The starting design was a nanobody set against the DNA-binding domain of an excisionase-family protein from Paenibacillaceae. Its CDR3 ran along a target β-strand, with CDR1 and CDR2 lying alongside. Nothing was assayed: every structure and every effect on binding is a model's prediction.

Target: MSLSEKNLLTVKEARSELFDNAISEYKLYEMLRQGELPAVKVGAKYLLRRSSIIEWMAAQEQSALAGK

Starting nanobody: QVQLQESGGGLVQAGGSLRLSCAASERISSFFAMGWFRQGPGKEREFAAAIILGGGFTYYADSVKGRFTISRDNDKNTVYLQMNSLKPDDTAVYYCAALRITGVSTAENPNDYNYWGQGTQVTVSS

The two are predicted to dock like this:
């Protein structure tokens, strides 16, 4: 149920729940260091908001379909 | 236009408490984070506390941890900073800030916040 799902995710949780483990943790951290994903860094920790990543994924699909 | 208005500052004796409020002109849930920063006399603006609004995660600078508590009231579009056990070193202008994410932001970095209040003076006398 969507109401029981965590909205704030760690990198490991986001990899599992939103990326289906299709990319490595290393690649996901690389994307975060490069600023490619919406996240907030708090101390040494990255926090990703589920809804923001879902919106980001949709935006990537639209950009790819439109070309450039 | 997003506006943030701080209130609750003032003069207090060391050991005392104050509660700061930051009222936002729109729903605070639209922000990724809100934070409190402070600037003491002759010092750079520094991080005090942040709340990540999607899940209520809170984070504090070491200098205030255990004494300050950040919280929110979504119905009032307001974030609070409860300051206990105040020390003269806590004397500063306290600023509320809000972060609307477009990439990776650092909650402790004032340069990553999009919107700022005017500040409220807190003076702690010995």
């Amino acid at each position: 149920m969507s109401l029981s799902e965590k909205n704030l995710l760690t990198v490991k949780e986001a990899r599992s729940e939103l990326f289906d483990n299709a990319i490595s943790e290393y690649k996901l951290y690389e994307m975060l260091r490069q600023g490619e994903l919406p996240a907030v860094k708090v101390g040494a920790k990255y926090l990703l908001r589920r809804s923001s990543i879902i919106e980001w994924m949709a935006a990537q699909e639209q950009s790819a379909l439109a070309g450039k | 236009q997003v506006q943030l208005q701080e209130s609750g500052g003032g003069l207090v004796q060391a050991g005392g408490s104050l509660r700061l409020s930051c009222a936002a002109s729109e729903r605070i849930s639209s922000f990724f984070a809100m934070g409190w920063f402070r600037q003491g006399p002759g010092k750079e603006r520094e991080f005090a506390a942040a709340i990540i609004l999607g899940g209520g995660f809170t984070y504090y600078a070491d200098s205030v941890k255990g004494r300050f508590t950040i919280s929110r009231d979504n119905d009032k579009n307001t974030v609070y900073l409860q300051m206990n056990s105040l020390k003269p070193d806590d004397t500063a202008v306290y600023y509320c800030a809000a972060l609307r994410i477009t990439g990776v932001s650092t909650a402790e970095n004032p340069n990553d916040y999009n919107y700022w209040g005017q500040g409220t003076q807190v003076t702690v006398s010995s």

Numbering is sequential along each chain, not by an antibody scheme. The backbone of binder Gly103, Ser105 and Ala107 hydrogen-bonded to that of target Ala39 and Lys41, while binder Val104 rested against target Leu32, Gly35 and Tyr46. Each variant was compared with the reference, the best design up to that point.

The first variant combined Gly54Ser, Gly55Lys and Phe57Ile in CDR2. Gly54 had made a backbone hydrogen bond to target Asn7, Gly55 had grazed Leu8, and Phe57 had lain on Val42 and Leu47. Predicted affinity fell, and no reliable pose emerged. Replacing two glycines may have restricted the loop, though the lost ring could equally have mattered.

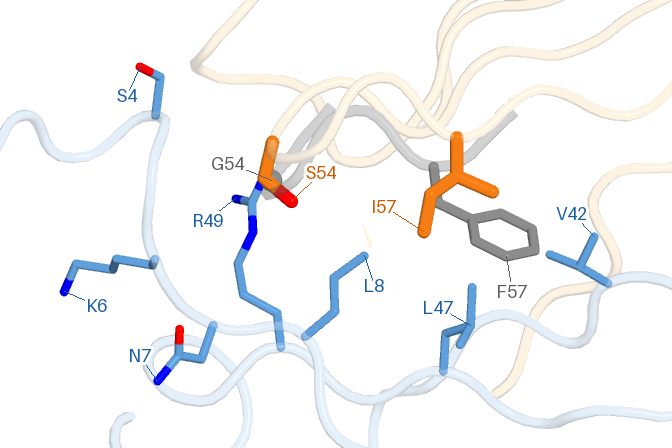
Phe57Ile and Gly54Ser near target Asn7, Leu8, Val42 and Leu47, with old side chains gray, new ones orange and target residues blue. Each close-up shows one of several predicted models, with close polar atoms joined by dashes; only those that persist from model to model count as bonds in the text.

Ile52Trp, Gly54Tyr and Tyr59Phe came next. Ile52 had touched target Leu8, Val40 and Val42, Gly54 had bonded to Asn7, and Tyr59 had met Val42 and Gly43. With these edits, the nanobody became a weaker predicted binder, with no dependable placement. Two large new rings may have crowded the interface.

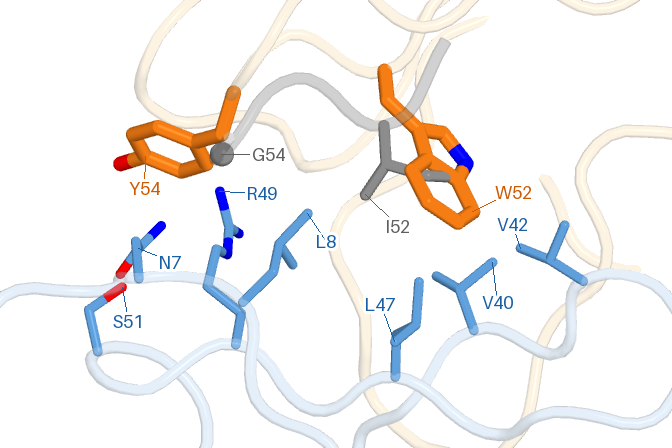
Ile52Trp and Gly54Tyr beside target Asn7, Leu8, Val40 and Val42.

Phe31Ile, Gly55Ser and Gly103Arg altered all three loops. The backbones of Phe31 and Gly103 had bonded to target Arg49 and Ala39 respectively, and Gly55 had brushed Leu8. In silico, affinity declined, and the pose was uncertain. Arginine may have disturbed the strand pairing, but its effect was not isolated.

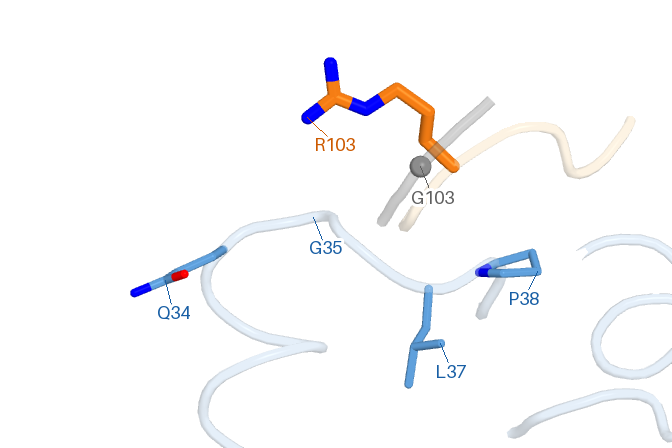
Gly103Arg near target Gln34, Gly35, Leu37 and Pro38.

Another variant joined Phe31Leu, Ile52Thr and Ala107Val. Phe31 and Ala107 had made backbone bonds to target Arg49 and Lys41, and Ile52 had covered Leu8, Val40 and Val42. Modelled affinity dropped, and the complex could not be placed convincingly. Threonine's hydroxyl would plausibly suit that nonpolar patch poorly.

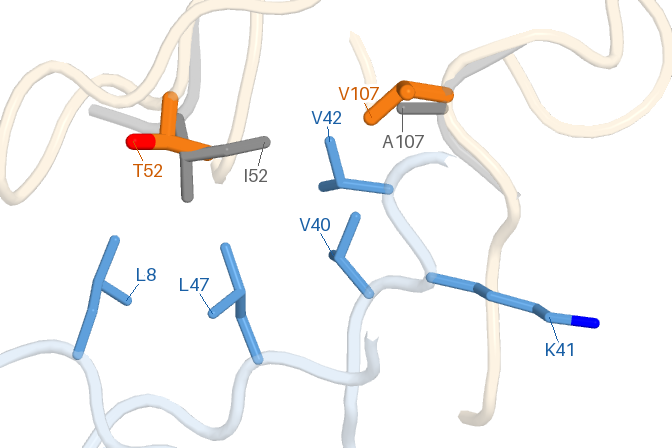
Ile52Thr and Ala107Val with target Leu8, Val40, Lys41 and Val42.

Gly54Ala alone added a methyl group to the residue bonded to target Asn7. The nanobody was predicted to bind neither more tightly nor more weakly. Alanine touched target Asn7 and Arg49, but the hydrogen bond disappeared and binder Glu108 lost its packing on target Val42. Gains and losses may have cancelled.

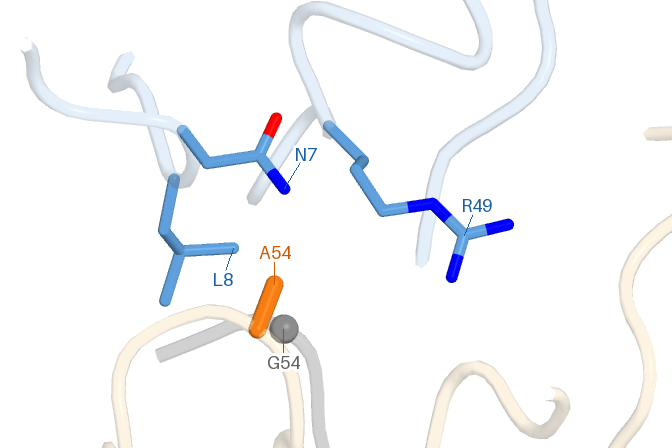
Gly54Ala beside target Asn7, Leu8 and Arg49.

Thr106Val changed a residue that had only skimmed target Val40 and Lys41. Computed affinity was on par with the reference. Valine made the same faint contacts, and binder Glu108 again slipped off target Val42. Since valine shares threonine's branched shape, the hydroxyl appeared dispensable.

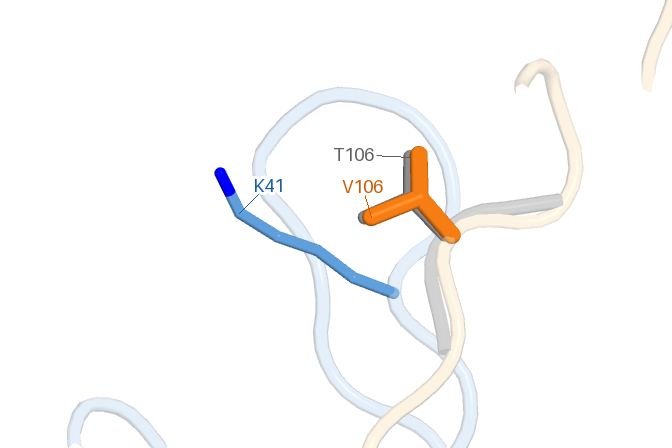
Thr106Val next to target Lys41.

Thr106Ala shortened that same lightly touching side chain. Predicted affinity fell, leaving no trustworthy pose. Such sparse contacts hardly explained the loss. Threonine and valine are both β-branched and favor extended backbone, so branching probably helped hold CDR3 in shape for strand pairing.

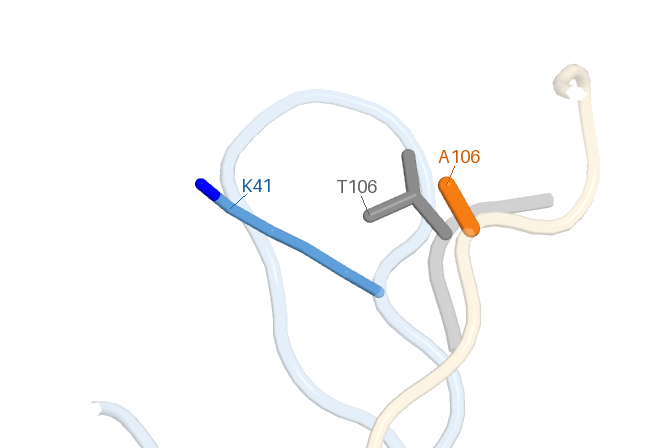
Thr106Ala next to target Lys41.

Phe32Tyr, Phe57Tyr and Ile101Val were then tried together. Phe32 had leaned on target Val40 and Arg49, Phe57 on Val42 and Leu47, and Ile101 on Pro38 and Ala39. The nanobody became a tighter predicted binder, and this variant became the reference. Tyr32 kept its contacts, added target Ala39 and hydrogen-bonded to the Arg49 backbone. Tyr57 additionally reached target Lys45, Val101 only grazed Ala39, and the backbone of binder Leu53 bonded to target Arg49. Tyrosine preserves aromatic packing while offering a hydroxyl, a plausible advantage, although no single edit could be credited.

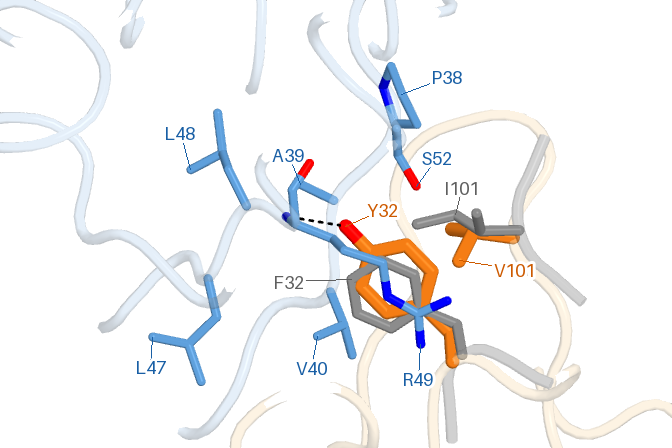
Phe32Tyr and Ile101Val near target Pro38, Ala39, Val40 and Arg49.

On this background came Arg27Phe, Ala107Val and Tyr113Trp. Arg27 and Tyr113 had made no lasting target contact, while Ala107 had paired with the backbone of target Lys41. In silico, affinity improved, and all three edits were carried forward. Val107 kept the pairing and pressed on target Val40 and Val42, while Phe27 and Trp113 stayed clear of the target. Binder Val104 gained target Ala39, whereas binder Ile52 lost target Val42 and Leu47, and binder Glu108 lost Val42. Valine's added nonpolar contact was a likely contributor, but it had also appeared in a weaker variant, so its value may have depended on the accompanying residues.

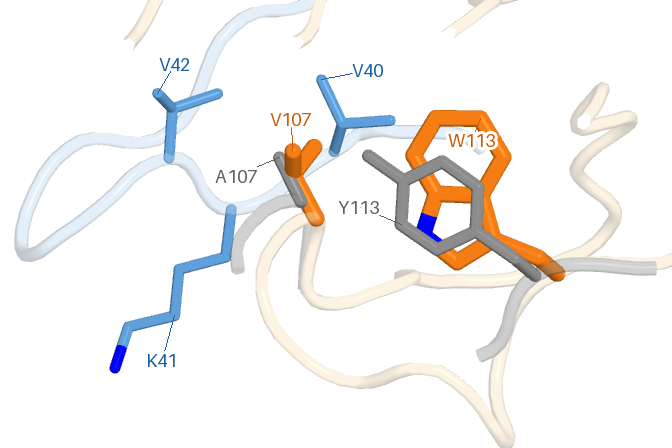
Ala107Val and Tyr113Trp, shown with target Val40, Lys41 and Val42.

Leu99Pro replaced a CDR3 residue in marginal contact with target Val40. Modelled affinity fell sharply, and no credible pose remained. Proline lacks an amide hydrogen and restricts the backbone, so it probably distorted the base of the loop.

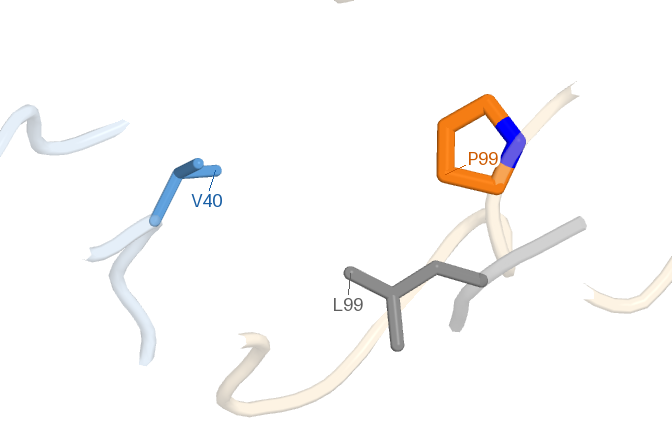
Leu99Pro near target Val40.

Ile52Tyr, Thr102Val and Glu108Tyr followed. Ile52 had by then rested only on target Leu8, Thr102 had brushed Leu37 and Pro38, and Glu108 had hydrogen-bonded to the Gly43 backbone. The nanobody became a much weaker predicted binder, without a reliable placement. Crowding at position 52 or loss of the glutamate's bond could have been responsible.

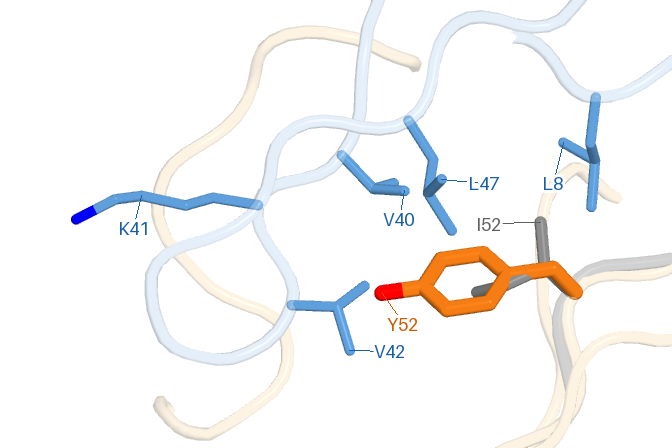
Ile52Tyr, with the variant laid onto the earlier design's pose, near target Leu8, Val40, Val42 and Leu47.

Gly54Ala was revisited in the current reference, where the glycine still bonded to target Asn7. This time computed affinity improved, and the edit was kept. Alanine settled against target Arg49 and binder Tyr57 gained target Leu8, although the Asn7 bond and the bond from binder Phe31 to target Arg49 were lost. The intervening edits may have positioned CDR2 to profit from a methyl group that had earlier been neutral.

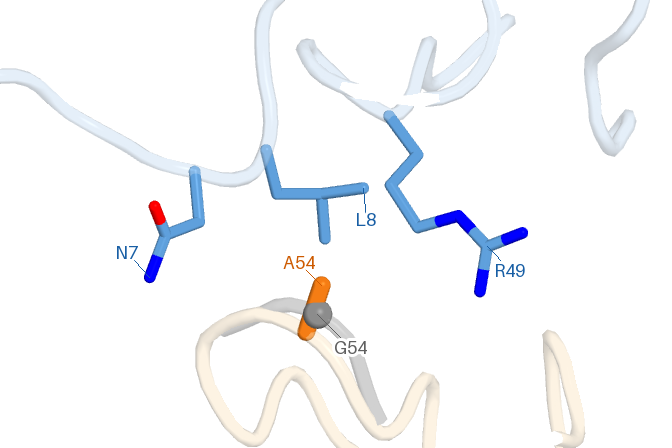
Gly54Ala with target Asn7, Leu8 and Arg49.

Leu53Met changed a residue that no longer held any steady target contact. Predicted affinity stayed level, and the reference stood. Methionine likewise stayed off the target, though binder Ala54 picked up target Asn7. A conservative swap in a side chain outside the contact surface presumably had little to change.

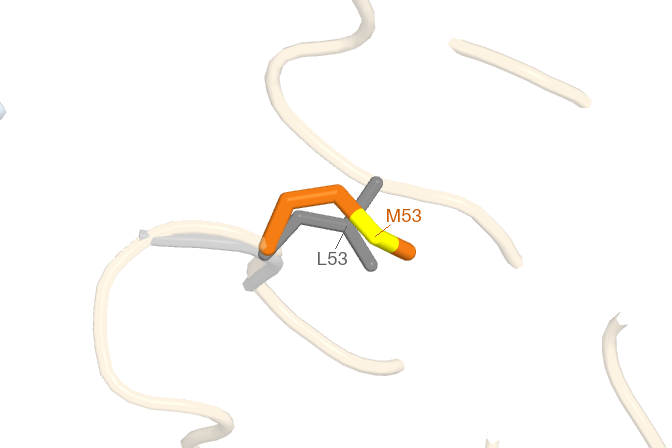
Leu53Met, with no target residue close enough to be drawn.

Gly56Asp put a charge at another position without persistent target contact. The nanobody was expected to bind neither more tightly nor more weakly, and the edit was not retained. Aspartate found no partner. Binder Ala54 gained target Asn7, while binder Tyr32 lost a hydrogen bond to the target's Leu47 backbone. The charge was probably tolerated because it could remain in solvent.

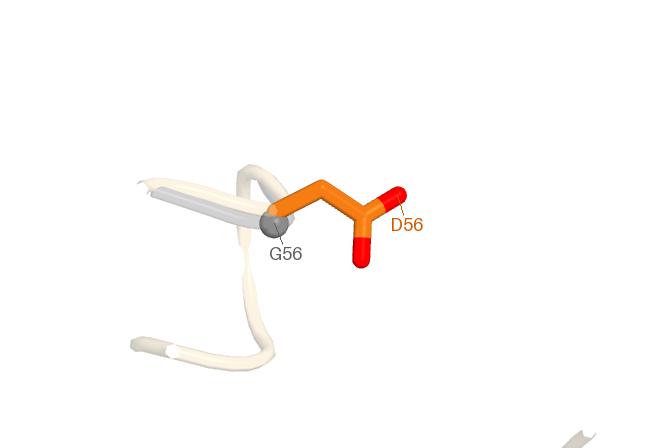
Gly56Asp, with no target residue near enough to be shown.

Tyr32Asp, Ala54Met and Val107Trp were combined. Tyr32 had covered target Ala39, Val40 and Arg49 and bonded to the backbone of Leu47 and Arg49. Ala54 had touched Arg49, and Val107 had lain on Val40 and Val42 while pairing with Lys41. In silico, affinity declined steeply, and the pose was unresolved. Aspartate could scarcely replace a ring's packing, even near an arginine, and the two larger residues may not have fitted.

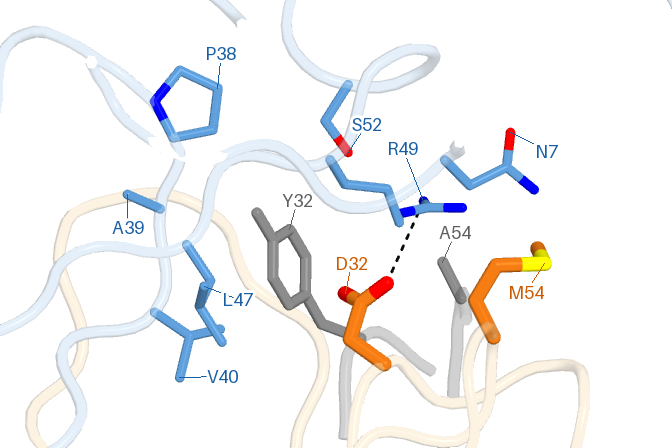
Tyr32Asp and Ala54Met near target Asn7, Ala39, Val40, Leu47 and Arg49.

Val101Tyr enlarged a side chain that in the reference sat against target Pro38 and Ala39. Predicted affinity fell greatly, with no dependable pose. Isoleucine and valine had both been accommodated, suggesting that this spot beside the paired strands suited a compact, branched residue and had little room for a ring.

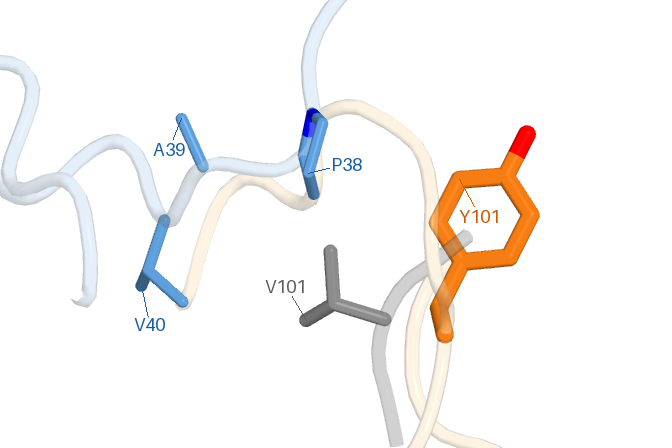
Val101Tyr beside target Pro38, Ala39 and Val40.

The best design overall carried Arg27Phe, Phe32Tyr, Gly54Ala, Phe57Tyr, Ile101Val, Ala107Val and Tyr113Trp. It was predicted to bind far better than the start, although its modelled interface was only moderately certain.

Final nanobody: QVQLQESGGGLVQAGGSLRLSCAASEFISSFYAMGWFRQGPGKEREFAAAIILAGGYTYYADSVKGRFTISRDNDKNTVYLQMNSLKPDDTAVYYCAALRVTGVSTVENPNDWNYWGQGTQVTVSS

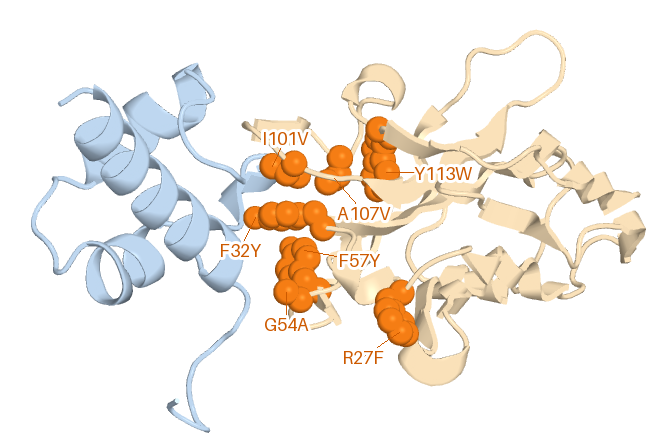
The whole final complex, with the target pale blue, the binder pale orange and side chains that differ from the start as orange spheres.

The predictions favored a CDR3 that paired with the backbone of target Ala39 and Lys41 through binder positions 103, 105 and 107, with β-branched residues at 101 and 106. Binder Val104 lay against target Leu32, Ala39 and Tyr46, Val107 covered target Val40 and Val42, and Glu108 bonded to target Gly43. Around this core, the favored design used tyrosine at 32 for packing and hydrogen bonding near target Arg49, tyrosines at 57 and 59 over target Leu8, Leu47 and Val42, isoleucine at 52 and, in this setting, alanine at 54. The single edits that were disfavored were proline at 99, tyrosine at 101 and alanine at 106. Bulky residues at 52, 54 and 107, arginine at 103 and aspartate at 32 also looked best avoided, though these were tested only in combinations.